# Reshaping a nanobody against a secreted lipoprotein

The nanobody covered a surface where helices meet strands in an aromatic-rich patch, bordered by polar loops. The target was a secreted protein or lipoprotein, possibly one domain of it.

Target: MAGAGACDAGNTGQEPSPTTSVSVSTPSQDPRGAAEGAALDVYRGMWAAYAKAGLTANPDEPDLSRFASDGALKTLRNGLATYRSKKQVLKGKYVLDPQATDVALNASPATVTVTDCIDDSAFLVYNLAGKPINDVPGGRRSARATVTDLEAGGWKVTGFGVQDVGSC

Starting nanobody: EVQLVESGGGLVQTGDSLRLSCAASGSVDDTFAIAWFRQAPGKQRELVARVNRVGSLGYADFAKVRFTISRDTAKQTVYLQMSSLRPEDTAVYYCAVMFWHPWYWGQGTQVTVSS

Folding the sequences together gives this model.
Amino acid sequence: MAGAGACDAGNTGQEPSPTTSVSVSTPSQDPRGAAEGAALDVYRGMWAAYAKAGLTANPDEPDLSRFASDGALKTLRNGLATYRSKKQVLKGKYVLDPQATDVALNASPATVTVTDCIDDSAFLVYNLAGKPINDVPGGRRSARATVTDLEAGGWKVTGFGVQDVGSC
Amino acid sequence: EVQLVESGGGLVQTGDSLRLSCAASGSVDDTFAIAWFRQAPGKQRELVARVNRVGSLGYADFAKVRFTISRDTAKQTVYLQMSSLRPEDTAVYYCAVMFWHPWYWGQGTQVTVSS
């Protein structure tokens, strides 16, 4: 749970079992890199959770709130509820290539901005009998997300936006 | 969740005008775009026009001159005004919203243009 610190250790010691107190330095001397990594993991987790929830169009999939909060969570749940009301499900997966592009550790709460070019061409809609619904093609879309280190919940995506196909 | 109710389709003559309405309700503020698409028999569904949350418009080439999309935010309704209709405009017209791709579709309304 804690991102407490590993060390960049190195090899100050090849000591077999007795623990040595070698000074590793400290948990993450790169708090910016640690925040970037956490944000990217959470961002990928959100899209994986949405794909998982989409298989049954389940807006109450627990993984959604594990990775998303606030406006992001509301948007994902509203989309799934709409598909559920039409007895449609979503299958497939996204191809992601995200980058952390702005890290604001001095903000309260801390945030990381994630940008991405999502390819959703293989993420499609089906009726409950498994028949594909005629739909427009997907493709590559620019996305931007705010990932926030929430006081009670850790890093979560708190907001995101996605542009039209061809925007990246 | 968002609900879409299309209306305004029907049988008209070549040269007539027709206005389609899409009343959207529910969590409409969470959508990224609302659009009209159409599907003629034997053809793929194609975009006619779209409007996003900040009012940016897009039109297919065949629609740019003869059709106008507009939005009444107070009524949460998106309109497609179609003028100078031709037999090749005969299709089922669908209202659709995008939370994120894929698009979520309404049930469609039939427009038939007789010569």

Numbering is sequential along each chain, rather than by an antibody scheme. The binder's CDR3 loop lay across the aromatic patch, while its framework reached the target's N134–V136 loop. All structures and outcomes here came from computation, not laboratory measurement.

## 1. S27->P and D30->R

In the binder's CDR1, S27 rested against target N78, and D30 grazed K74, T75 and N78. The candidate with S27->P and D30->R ranked worse than the start, which remained the working design. It gave no reliable pose, and neither edit can be blamed individually.

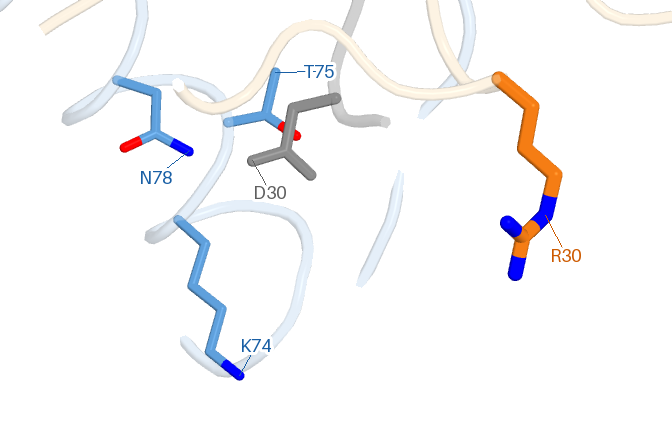
D30->R overlaid on the earlier pose, with the old side chain gray, the new one orange and target K74, T75 and N78 blue. Each close-up shows one of several predicted models, with close polar atoms joined by dashes; the text counts only contacts that most of the models share.

## 2. F99->N

F99->N replaced a CDR3 ring lying against target N78, G79 and T82. Predicted affinity decreased. No dependable pose emerged, but a small polar amide may cover this helix poorly.

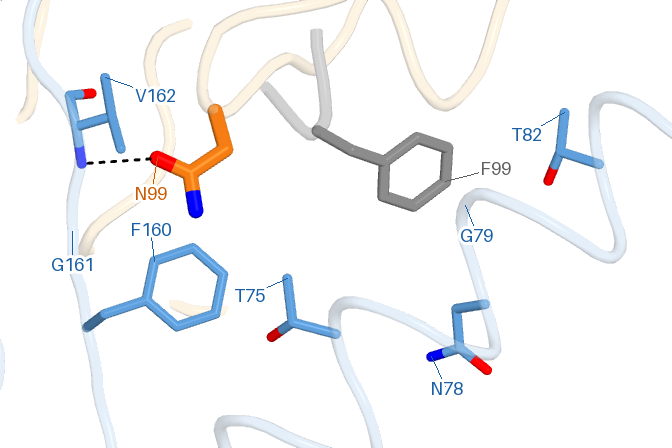
F99->N beside target T75, N78, G79 and T82.

## 3. Y104->V

Y104->V shrank a CDR3 residue touching target T82, Y83 and K86. This candidate scored above the start and became the working design. Valine kept all three contacts, and binder W105 gained a backbone hydrogen bond to target K86. The smaller side chain probably let the neighboring backbone settle closer.

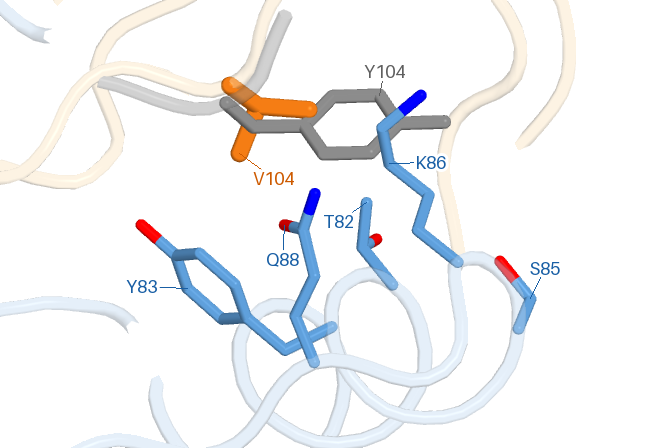
Y104->V beside target T82, Y83 and K86.

## 4. H101->F

In CDR3, H101 touched target D120 and hydrogen-bonded to the backbone of F123 and G138. With H101->F, the candidate ranked far worse and was dropped. Phenylalanine cannot make those side-chain bonds, although without a trustworthy pose the cause stayed uncertain.

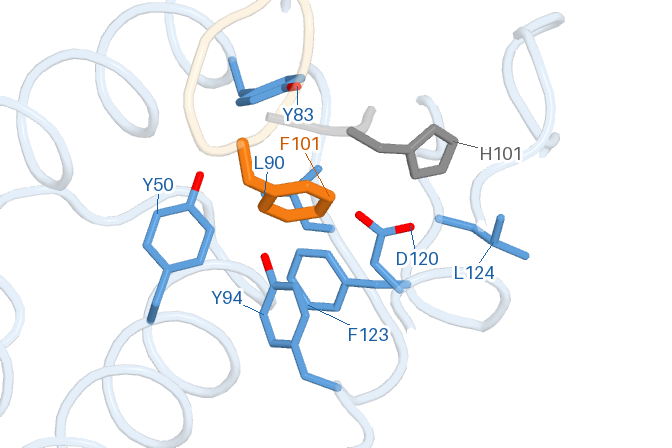
H101->F overlaid on the earlier pose, near target Y50, Y94, D120 and F123.

## 5. W100->I and V104->Q

CDR3's W100 contacted target W47, Y50, T75, L76, F160 and V162 and hydrogen-bonded to Y94, while binder V104 lay against the helix. Combining W100->I with V104->Q left predicted affinity about the same, so the working design stood.

Isoleucine retained only target W47, Y50 and F160, and glutamine traded the K86 contact for a hydrogen bond to Y83. Either the changes offset each other or tryptophan's broad reach was worth less than it appeared.

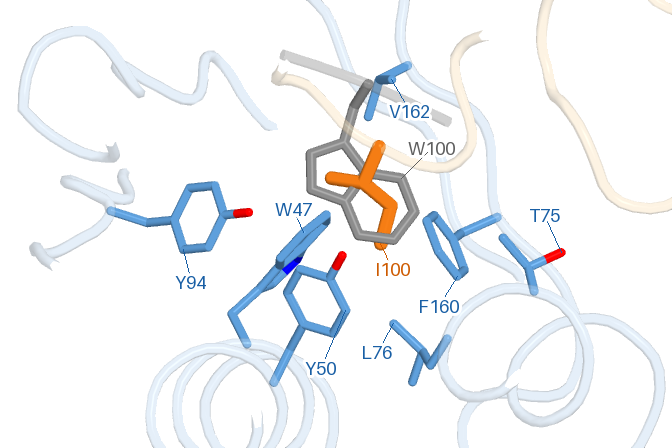
W100->I among target W47, Y50, Y94 and F160.

## 6. W100->M and H101->F

This candidate paired W100->M, in the aromatic patch, with H101->F, at the histidine bonded to the target's backbone. Predicted affinity increased sharply, and both edits were carried forward.

Methionine kept target W47, Y50, T75, L76 and F160 but released Y94 and V162. Phenylalanine nestled against target W47, Y50, I118, D120, F123 and R141, adding a backbone hydrogen bond to Y50. Since H101->F alone had fared badly, its value depended on its neighbor: flexible methionine probably left room that tryptophan denied.

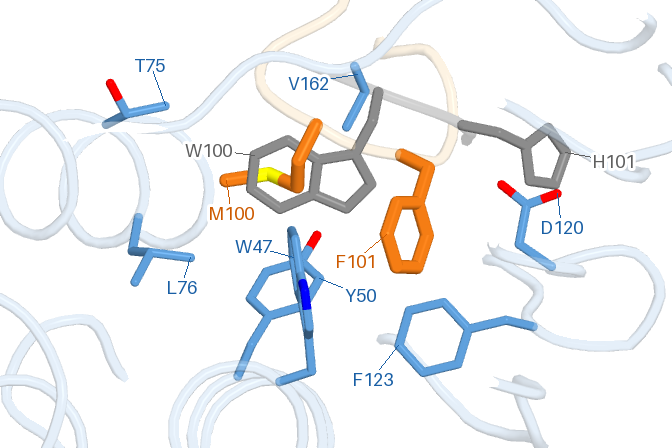
W100->M and H101->F among target W47, Y50, D120 and F123.

## 7. F99->Y

Binder F99 now lay along target T75, N78, G79 and T82, and F99->Y added a hydroxyl to it. The result was inferior by the score and was set aside. Tyrosine hydrogen-bonded to T82, but binder E1 lost its backbone bond to target N78. The new bond may not have repaid the cost of stripping water from the hydroxyl.

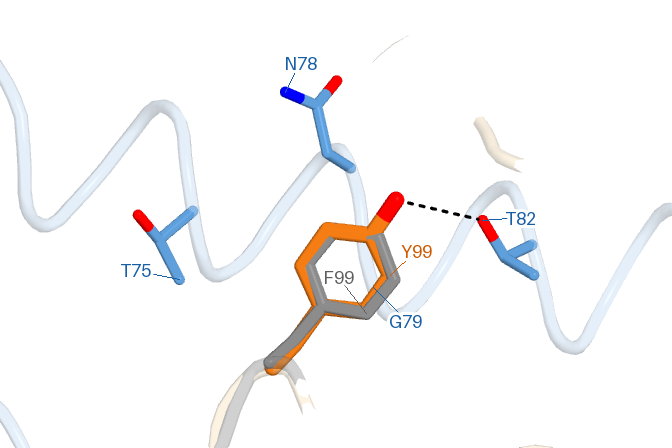
F99->Y against target T75, N78, G79 and T82.

## 8. F99->W

F99->W put a larger ring on that same helical stretch. It scored far below the working design. Tryptophan hydrogen-bonded to the backbone of target T75, but binder M100 lost target W47, and binder F101 lost its bond to Y50 despite gaining other contacts. Extra bulk seems to have displaced the loop's core.

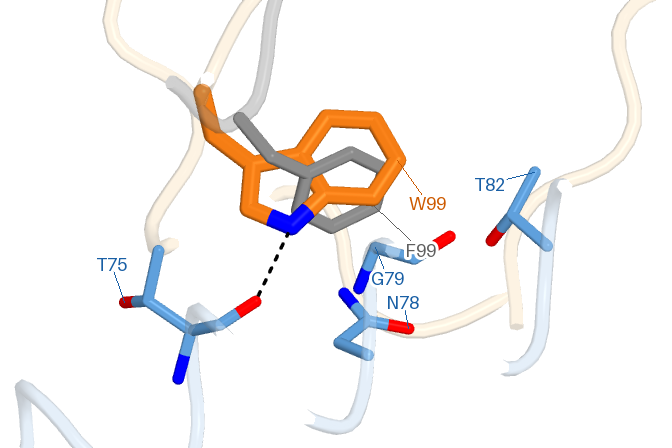
F99->W against target T75, N78, G79 and T82.

## 9. F99->L and V104->I

F99->L removed the ring from that helix, while V104->I enlarged the side chain facing target T82, Y83 and K86. The pair ranked better and entered the working design.

Leucine touched only target N78, isoleucine kept valine's partners, and binder F101 now reached target Y94 and V162. The loop may have seated more comfortably, though the credit cannot be divided between the edits.

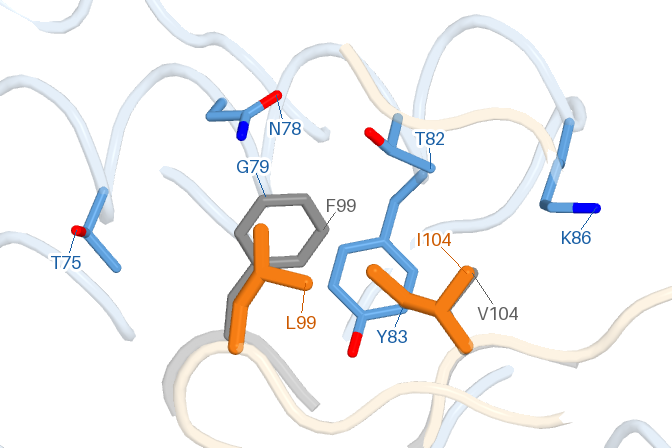
F99->L and V104->I along target N78, T82, Y83 and K86.

## 10. M100->W

M100->W restored tryptophan where methionine touched target W47, Y50, T75, L76 and F160. The edit was expected to reduce affinity greatly, so methionine stayed. Tryptophan kept those partners and added V162, but binder L99 lost target N78 and binder W105 lost its packing against D135. This again suggested that tryptophan was too bulky beside binder F101.

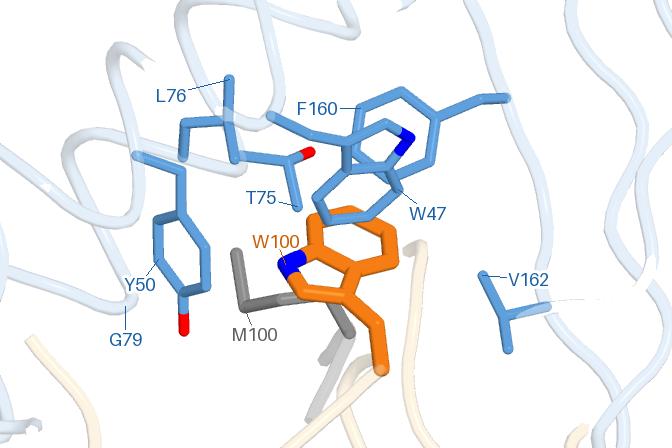
M100->W among target W47, Y50, F160 and V162.

## 11. I104->Y

I104->Y brought back the original residue against target T82, Y83 and K86. Predicted affinity decreased steeply, and isoleucine was retained. Tyrosine lost the Y83 contact, and binder framework residues Q39 and R45 lost their hydrogen bonds to target N134. The ring plausibly shifted the whole nanobody.

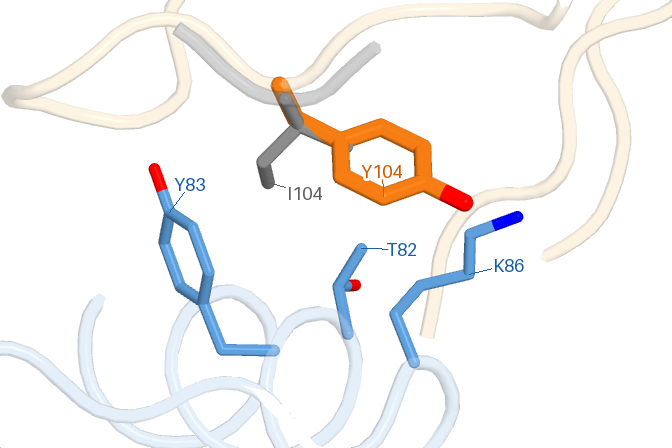
I104->Y beside target T82, Y83 and K86.

## 12. F32->L and P102->N

CDR1's F32 only brushed target T75, whereas CDR3's P102 sat against target F123 and V125 with a backbone bond to Y83. Together, F32->L and P102->N ranked far worse and were discarded.

Leucine reached target V162. Asparagine swapped packing against F123 for a hydrogen bond to its backbone, and binder F101 lost its bond to target Y50. Proline's rigidity may have been missed, but neither edit was tested alone.

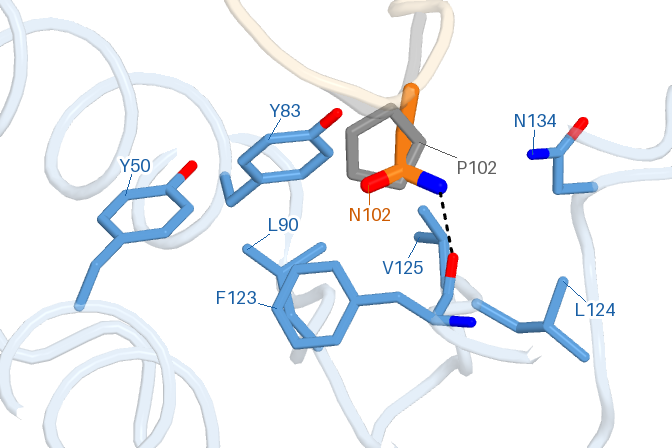
P102->N near target Y83, F123 and V125.

## 13. W103->R

W103->R put a charge at a CDR3 position that skimmed target Y83 and D135. The candidate was far inferior to the working design by the score. Arginine formed a salt bridge with target D164 and hydrogen bonds to Y83 and V136, but approached positively charged R141. That repulsion, along with lost framework bonds to target N134, probably outweighed the gains.

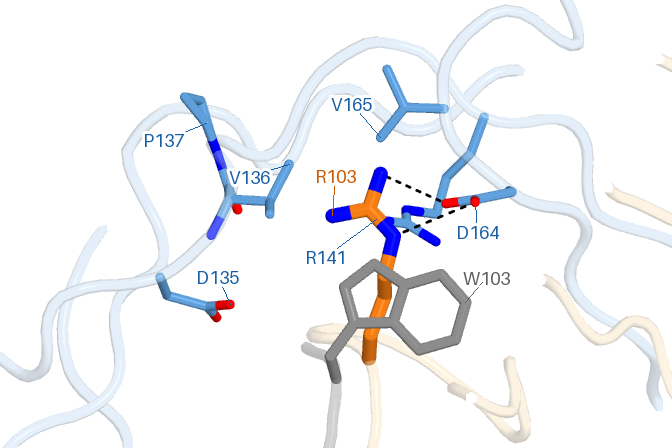
W103->R near target V136, R141 and D164.

## 14. N52->R and L99->G

CDR2's N52 had slight contact with target D164, and binder L99 leaned on target N78. With N52->R and L99->G, the candidate scored far below the working design. Arginine made a salt bridge to D164, while glycine lost N78 and the framework let go of target N134. Glycine may have loosened CDR3, though either edit could be responsible.

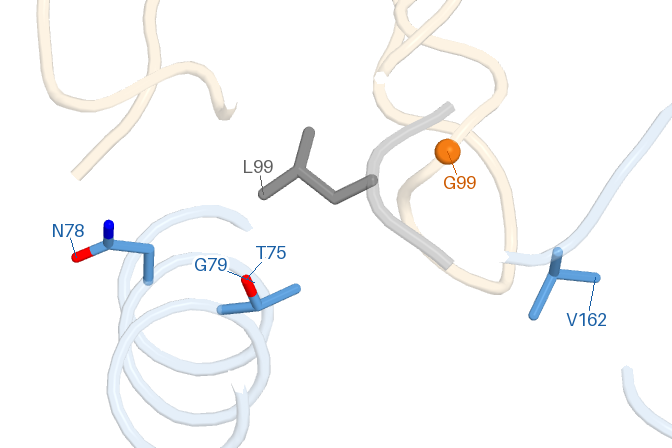
L99->G near target T75, N78, G79 and V162.

## 15. F101->S

F101->S removed the ring lodged among target W47, Y50, Y94, I118, D120, F123 and V162. It ranked worse, and phenylalanine stayed. Serine hydrogen-bonded to target D120 and made a backbone bond to Y94, while the framework's bonds to N134 disappeared. Polar contacts apparently could not replace the aromatic packing.

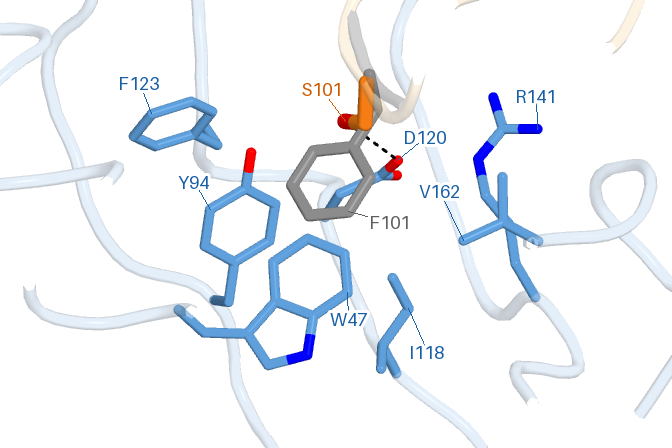
F101->S among target W47, Y94, D120 and F123.

## The resulting design

Candidate 9 was the overall best. Carrying F99->L, W100->M, H101->F and Y104->I, it ranked far better than the start and had a confidently predicted interface.

Final nanobody: EVQLVESGGGLVQTGDSLRLSCAASGSVDDTFAIAWFRQAPGKQRELVARVNRVGSLGYADFAKVRFTISRDTAKQTVYLQMSSLRPEDTAVYYCAVMLMFPWIWGQGTQVTVSS

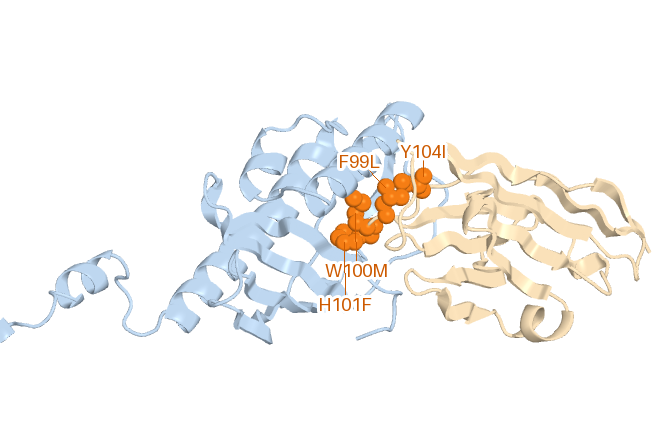
The final complex, with the target pale blue, the binder pale orange and side chains that differ from the start as orange spheres.

## What this target wants

The predictions favored a hydrophobic CDR3 with well-matched neighbors. At its center, flexible methionine at binder position 100 accompanied phenylalanine at 101 against target W47 and Y50. Along the helix, medium-sized aliphatic residues did best: leucine at 99 with isoleucine at 104. The best design also kept binder P102 and W103, and framework contacts from Q39, R45 and W105 to the target's N134–V136 loop.

The predictions disfavored tryptophan at binder position 100 beside F101, serine at 101, tyrosine at 104, and asparagine, tyrosine or tryptophan at 99. New salt bridges to target D164 did not rescue candidates that lost the framework's hold on N134.